User: How can a nanobody grip a patch of helices and loops where greasy side chains, which favor burial, lie among polar ones that need partners once water is displaced? The target is DprA-like DNA processing chain A from Gordonia phage Orchid.

Target sequence: MKKILVTGSRNWTSSTLIYSAITDCIDVSKPLDYLIIEGENPRGADIIARGIAWGLGIPVLGVRAEWEKYGNRAGMIRNLAMIEMKPDIVLAFPLEDSRGTIHCMNAARKAGIQVIDYGPWPHTHGMESLL

Starting nanobody: QVQLQESGGGLVQPGGSLRLSCAASGSISSEDLMGWYRQVPGKERELVATIVGEKSAVFADSARGRFTISRGNAKNTVYLQMNNLKPEDTAVYYCWSFSVDPGYTFTWGQGTQVTVSS

Co-folded model of the target and the binder:
Amino acid sequence: MKKILVTGSRNWTSSTLIYSAITDCIDVSKPLDYLIIEGENPRGADIIARGIAWGLGIPVLGVRAEWEKYGNRAGMIRNLAMIEMKPDIVLAFPLEDSRGTIHCMNAARKAGIQVIDYGPWPHTHGMESLL
Amino acid sequence: QVQLQESGGGLVQPGGSLRLSCAASGSISSEDLMGWYRQVPGKERELVATIVGEKSAVFADSARGRFTISRGNAKNTVYLQMNNLKPEDTAVYYCWSFSVDPGYTFTWGQGTQVTVSS
């Protein structure tokens, strides 16, 4: 079972790009060979990925941040929990306001997991050399 | 709220063609996903085709090369053109949609029967 982690901005709106990113990673005739992991944000990349997985018949595992329990750290704790599930690939959809998405991408890279970054640039690719 | 109505099913000989239509009522945009599943009696539903926008289409292996999916101008209608039909294509065909609009709503149609028989 190939595990595909989707992470991205709660302000992400393009279904087309997330759809293409997912379908490029799978054999759409074998949806049960895959698992989509997402962070259960009620807006943006997470819910879009869930909707796409439903339309393609792919199982979804949502990992909710526990804001009441962990406050400002809930998002980072949730991101590390998703990385501990050892996804085979991370599809990332950051925007300029995406500190949580950037954290998830960095945690995946430290764990040796492939990350594909679909964000608008230059601010999200090769960050050290910007301006 | 989106509601879906399929049409165009029927009886056809092997090698024939049918065009299914799915009309959505309510608000739907070009960013919404639409597509087709089918169900043979006694089996689970299986994906046939998915479309996003006007041109981003994906097909199951059983449909690839024989079926095409398209979306009407500006619109709320999705078509499944089925060519070179085979008896194993006999099923109830269901339209579905996923709306990204604030509701994030997944909807099924009621289905249309396709029967391929000599």
């Amino acid at each position: 079972m190939k595990k595909i982690l989707v992470t991205g901005s709660r302000n992400w709106t393009s279904s087309t790009l997330i759809y293409s990113a997912i379908t490029d990673c799978i054999d759409v005739s074998k949806p049960l060979d895959y698992l989509i992991i997402e962070g259960e944000n009620p807006r943006g990349a997470d819910i879009i990925a869930r909707g796409i997985a439903w339309g393609l018949g792919i199982p979804v595992l949502g990992v909710r941040a526990e804001w009441e329990k962990y406050g400002n750290r809930a998002g980072m704790i949730r991101n590390l929990a998703m990385i501990e599930m050892k996804p085979d690939i991370v599809l990332a959809f950051p925007l300029e306001d995406s500190r949580g998405t950037i954290h998830c991408m960095n945690a995946a890279r430290k764990a040796g997991i492939q990350v594909i970054d679909y964000g608008p640039w230059p601010h999200t690719h090769g960050m050290e050399s910007l301006l | 709220q989106v509601q879906l109505q399929e049409s165009g099913g029927g009886l056809v000989q092997p090698g024939g063609s049918l065009r299914l239509s799915c009309a959505a009522s309510g608000s739907i945009s070009s960013e919404d996903l639409m597509g087709w599943y089918r169900q043979v009696p006694g089996k689970e539903r299986e994906l046939v085709a998915t479309i996003v926008g006007e041109k981003s289409a994906v097909f199951a292996d059983s449909a690839r090369g024989r079926f095409t999916i398209s979306r009407g101008n500006a619109k709320n209608t999705v078509y499944l053109q089925m060519n070179n039909l085979k008896p194993e294509d006999t099923a109830v065909y269901y339209c579905w949609s996923f709306s990204v609009d604030p509701g994030y709503t997944f909807t099924w149609g009621q289905g249309t029967q396709v029967t391929v028989s000599s």

Model: It has to match both shape and polarity. Every structure and outcome here is computed, and none is measured. Numbering runs sequentially along each chain, without an antibody scheme. Each candidate is compared with its parent, the best design so far.

User: The binder's Leu33, in CDR1, rests on target Ile52, while its Ile51, in CDR2, has no steady contact. Do methionine in place of Leu33 and leucine in place of Ile51 improve or worsen binding?

Model: They greatly worsen predicted binding. No reliable pose emerges, and neither mutation can be blamed individually.

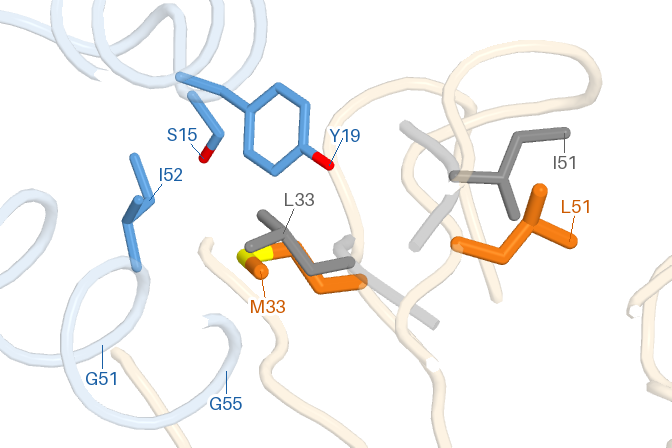
Methionine in place of Leu33 and leucine in place of Ile51, with old side chains gray, new ones orange, and target residues, including Tyr19 and Ile52, blue. These views use one predicted model apiece and draw its polar contacts as dashes; the discussion ignores those that don't recur across predictions.

User: Phe106 in CDR3 lies against target Trp54. How does methionine in place of Phe106 look?

Model: Poor: predicted binding deteriorates, and the pose becomes uncertain. A flexible chain may cover the tryptophan less securely than a ring.

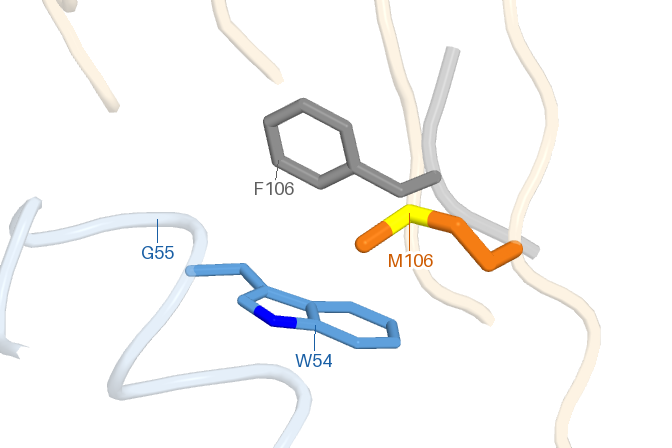
Methionine in place of Phe106, with target Trp54 and Gly55.

User: Tell me plainly whether isoleucine in place of Phe106, at that same Trp54 contact, helps or harms.

Model: Neither, by prediction. Isoleucine keeps the contact, suggesting that a stiffer, branched hydrophobe can replace the ring. Elsewhere, binder Thr50 hydrogen-bonds to target Tyr19, and binder Lys55 pairs with target Asp24, without net benefit. The parent stays.

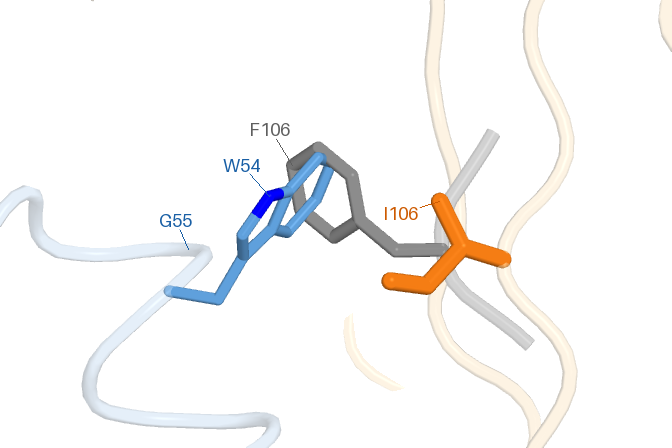
Isoleucine in place of Phe106, with target Trp54 and Gly55.

User: Tyr104 in CDR3 touches the target's Arg43 and Ile47 and hydrogen-bonds to its Gly44 backbone. Does asparagine in place of Tyr104 improve or worsen binding?

Model: It worsens modelled binding, leaving no dependable pose. Asparagine probably lacks the reach and surface for both jobs.

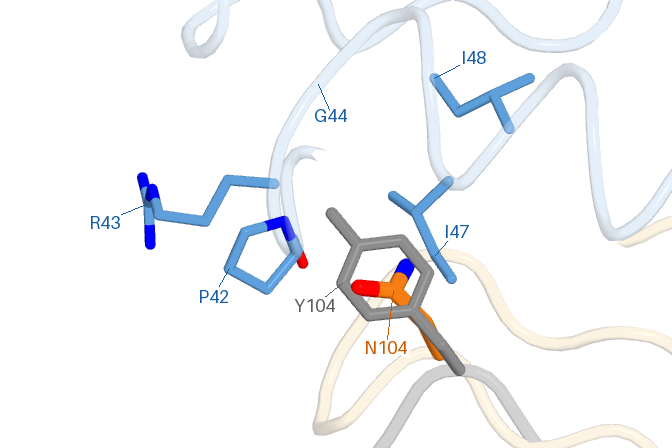
Asparagine in place of Tyr104, with target Arg43, Gly44 and Ile47.

User: Thr50 in CDR2 only grazes target Tyr19, Gly55 and Leu56. How does leucine in place of Thr50 look?

Model: Unfavorable: expected binding falls, and the pose is unresolved. Light contact need not mean there is room for a larger, wholly nonpolar side chain.

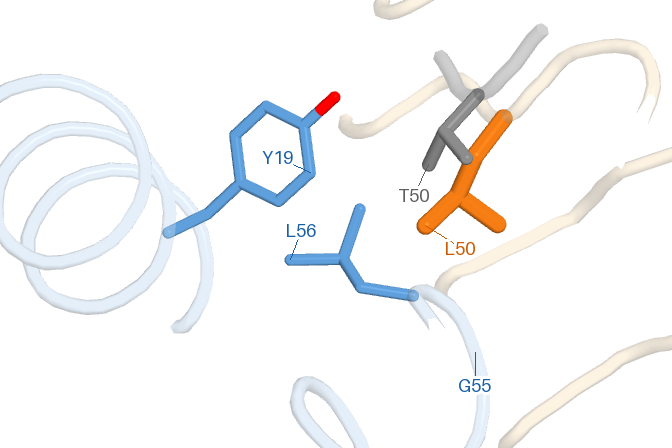
Leucine in place of Thr50, with target Tyr19, Gly55 and Leu56.

User: Ser56 in CDR2 brushes target Tyr19, and Ser99 in CDR3 has no steady contact. Do asparagine in place of Ser56 and phenylalanine in place of Ser99 help or harm?

Model: They help predicted binding greatly, and this candidate becomes the parent. Asn56 nestles against target Tyr19, hydrogen-bonding to it through the binder's backbone and to target Ser20 through its side chain. Binder Glu31 gains contacts with target Ser14 and Ser15, and binder Thr50 bonds to Tyr19. Phe99 still has no steady contact, but could shape its loop, so the credit stays with the pair.

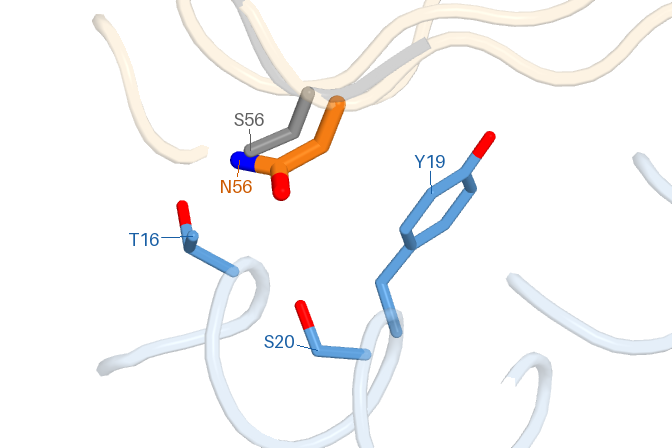
Asparagine in place of Ser56, with target Thr16, Tyr19 and Ser20.

User: Given those bonds to target Tyr19 and Ser20, does methionine in place of Asn56 improve or worsen binding?

Model: It worsens computed binding. Methionine touches target Thr16 and Ser20 but loses both bonds, and binder Glu31 loses one to Thr16. This hydroxyl-rich stretch seems to prefer a polar partner.

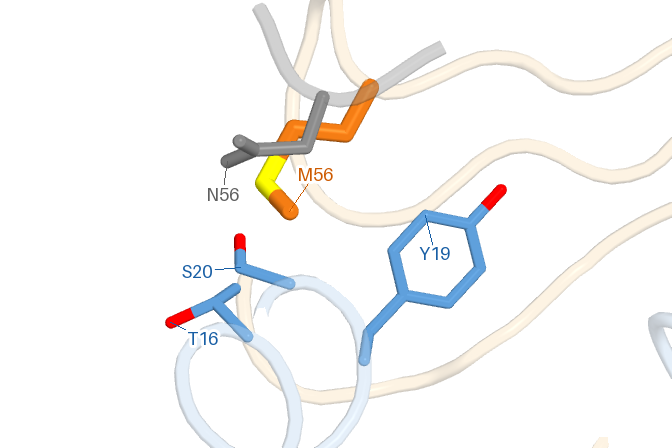
Methionine in place of Asn56, with target Thr16, Tyr19 and Ser20.

User: Thr50 now hydrogen-bonds to target Tyr19 and sits against both it and target Leu56. How does isoleucine in place of Thr50 look?

Model: Very poor: predicted binding drops sharply, with no trustworthy pose. Isoleucine keeps threonine's branching but, like leucine, adds bulk and removes the hydroxyl. Either could be responsible.

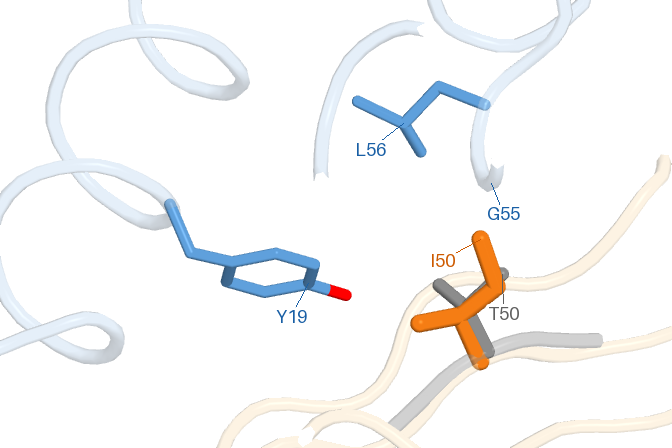
Isoleucine in place of Thr50, with target Tyr19, Gly55 and Leu56.

User: Leu33 contacts target Tyr19 and Ile52, and Phe106 contacts target Trp54 and Gly55. Do glutamine in place of Leu33 and tyrosine in place of Phe106 help or harm?

Model: They harm modelled binding severely. Gln33 keeps both neighbors, Tyr106 keeps only Trp54, and binder Thr50 leaves target Leu56. Putting polar groups against nonpolar surface may be costly, though neither mutation is isolated.

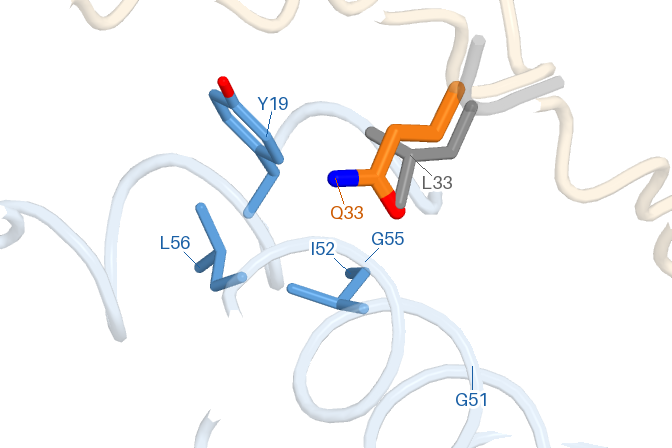
Glutamine in place of Leu33, with target Tyr19 and Ile52.

User: Glu31 in CDR1 touches the target's Ser14 and makes several hydrogen bonds with its Ser15 and Thr16. Does aspartate in place of Glu31 improve or worsen binding?

Model: Neither; the prediction looks neutral, and the parent stays. Only the bond from the binder's backbone to Ser15 survives. The others may be worth little, perhaps because water readily replaces them.

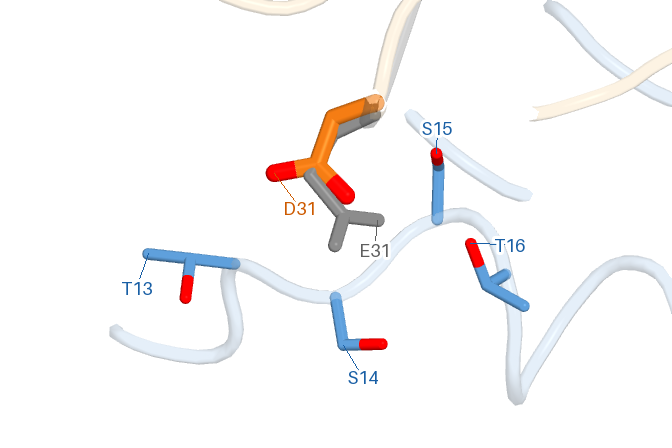
Aspartate in place of Glu31, with target Ser14, Ser15 and Thr16.

User: Tyr104 now lies against target Arg43, Ile47 and Ile48, still bonded to the target's Gly44 backbone. How does tryptophan in place of Tyr104 look?

Model: Poor: expected binding declines. Tryptophan keeps both isoleucines but loses Arg43 and the hydrogen bond. A larger ring apparently cannot make up for tyrosine's well-placed hydroxyl.

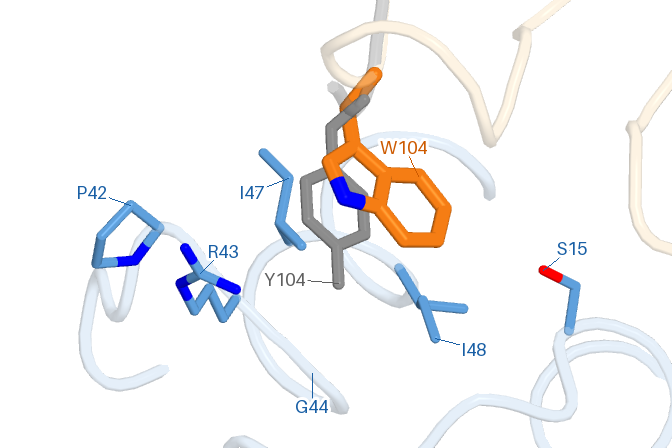
Tryptophan in place of Tyr104, with target Arg43, Gly44, Ile47 and Ile48.

User: Val58 in CDR2 touches target Thr23 and Val28. Does arginine in place of Val58 help or harm?

Model: It helps predicted binding and is carried forward. Arginine keeps both contacts, reaches target Tyr19, hydrogen-bonds to Thr23 and forms a salt bridge with target Asp24. Its hydrocarbon stem likely does valine's job while its charged tip serves the polar neighbors.

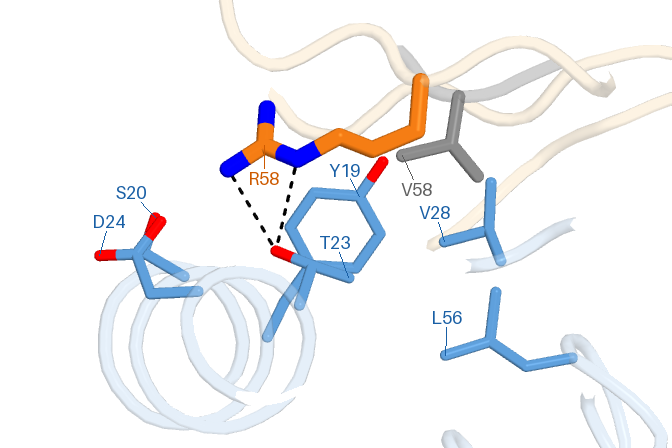
Arginine in place of Val58, with target Tyr19, Thr23, Asp24 and Val28.

User: Tyr104 still spans target Arg43, Gly44, Ile47 and Ile48. Does proline in place of Tyr104 improve or worsen binding?

Model: It worsens computed binding. Only the Ile47 contact remains. Proline is short, offers no hydroxyl and may also bend the loop.

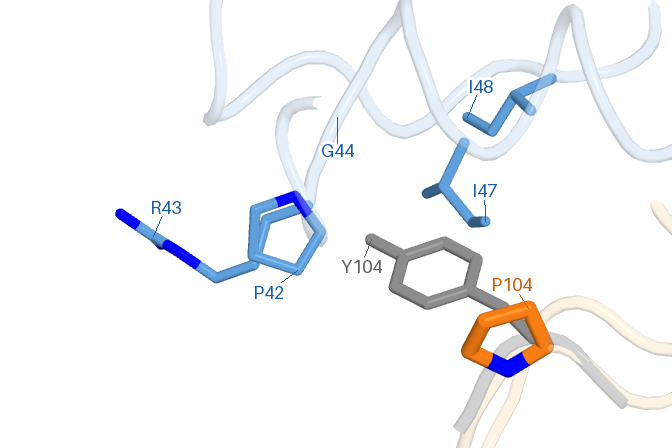
Proline in place of Tyr104, with target Arg43, Gly44, Ile47 and Ile48.

User: Arg58 engages target Tyr19, Thr23, Asp24 and Val28. How does serine in place of Arg58 look?

Model: Very poor: predicted binding deteriorates markedly. Serine hydrogen-bonds to Tyr19 but gives up the packing, the Thr23 bond and the salt bridge. Binder Leu33 loses Tyr19, and binder Tyr37, Leu47 and Thr50 rearrange their contacts around target Trp54 to Leu56. Polarity without length or charge seems insufficient.

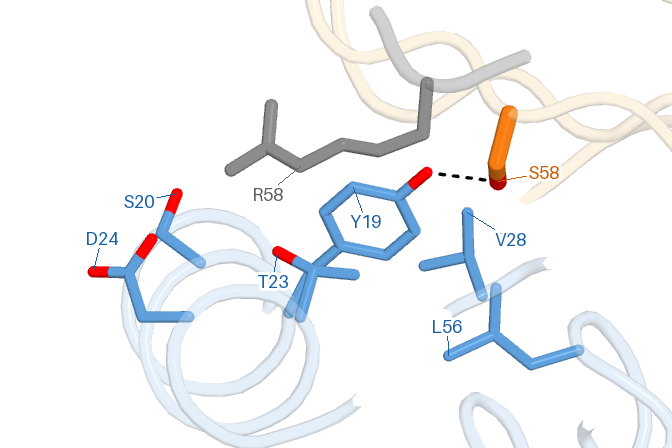
Serine in place of Arg58, with target Tyr19, Thr23, Asp24 and Val28.

User: Val100 in CDR3 skims target Thr13, Ser15 and Ile48. Does glutamine in place of Val100 help or harm?

Model: Neither, really, in the model, so valine stays. Glutamine meets Ile48 and hydrogen-bonds to Ser15 and the Thr13 backbone, while the binder's backbone at Thr50 and Arg58 bonds to target Tyr19. However, binder Glu31 loses a bond to Ser15, and binder Tyr104 loses Ile48. Gains and losses may cancel.

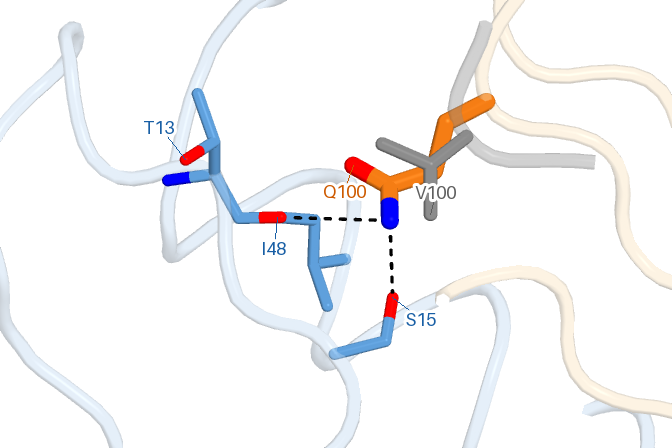
Glutamine in place of Val100, with target Thr13, Ser15 and Ile48.

User: Asp32 in CDR1 has only slight contact with target Ser15. Does asparagine in place of Asp32 improve or worsen binding?

Model: It worsens predicted binding. Asparagine makes no steady contact, and so small a change in contacts does not explain the result.

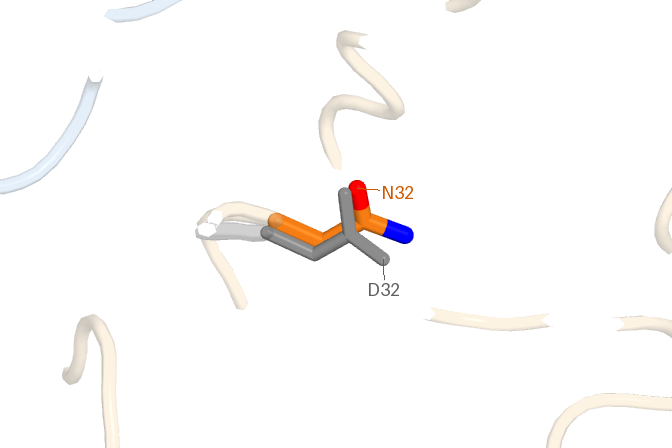
Asparagine in place of Asp32, with no target residue close enough to be drawn.

User: Leu33 still rests on target Tyr19 and Ile52. How does valine in place of Leu33 look?

Model: Promising: modelled binding improves, and this candidate becomes the parent. Valine keeps Tyr19 but leaves Ile52, and binder Thr50 now bonds to Tyr19 through its backbone instead of its side chain. A smaller hydrophobe may let the surfaces settle together better.

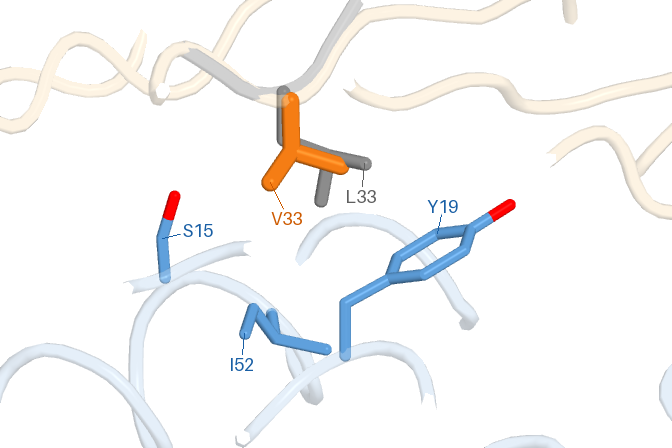
Valine in place of Leu33, with target Ser15, Tyr19 and Ile52.

User: Which design is best overall?

Model: That last candidate, carrying Val33, Asn56, Arg58 and Phe99. Its predicted binding is far better than the starting nanobody's, and its interface is modelled with confidence.

Final sequence: QVQLQESGGGLVQPGGSLRLSCAASGSISSEDVMGWYRQVPGKERELVATIVGEKNARFADSARGRFTISRGNAKNTVYLQMNNLKPEDTAVYYCWSFFVDPGYTFTWGQGTQVTVSS

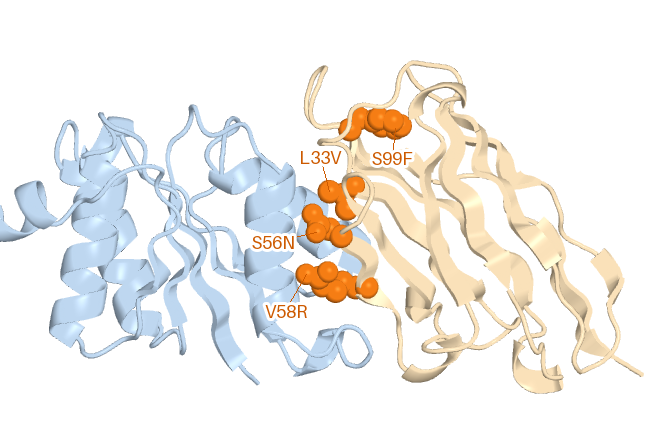
The whole final complex, with the target pale blue, the binder pale orange and side chains that differ from the start as orange spheres.

User: What does this target want from a binder?

Model: The predictions favor surrounding target Tyr19 with the binder's Val33, Thr50, Val52, Asn56 and Arg58. That means a compact hydrophobe at 33, a small polar residue at 50, an amide at 56, whose gain comes paired with Phe99, and a long cation at 58 reaching target Asp24.

In CDR3, they favor tyrosine at 104, combining nonpolar packing with a bond to the target's Gly44 backbone, and phenylalanine or isoleucine at 106 against target Trp54. Binder Tyr37, Trp96 and Phe98 cover target Gly51 and Gly55, though no candidate tests them.

Binder positions 31 and 100 tolerate the changes tried, so counting hydrogen bonds is a poor guide. The predictions argue against bulkier hydrophobes at 50, methionine at 56 or 106, serine at 58, asparagine at 32, and asparagine, tryptophan or proline at 104.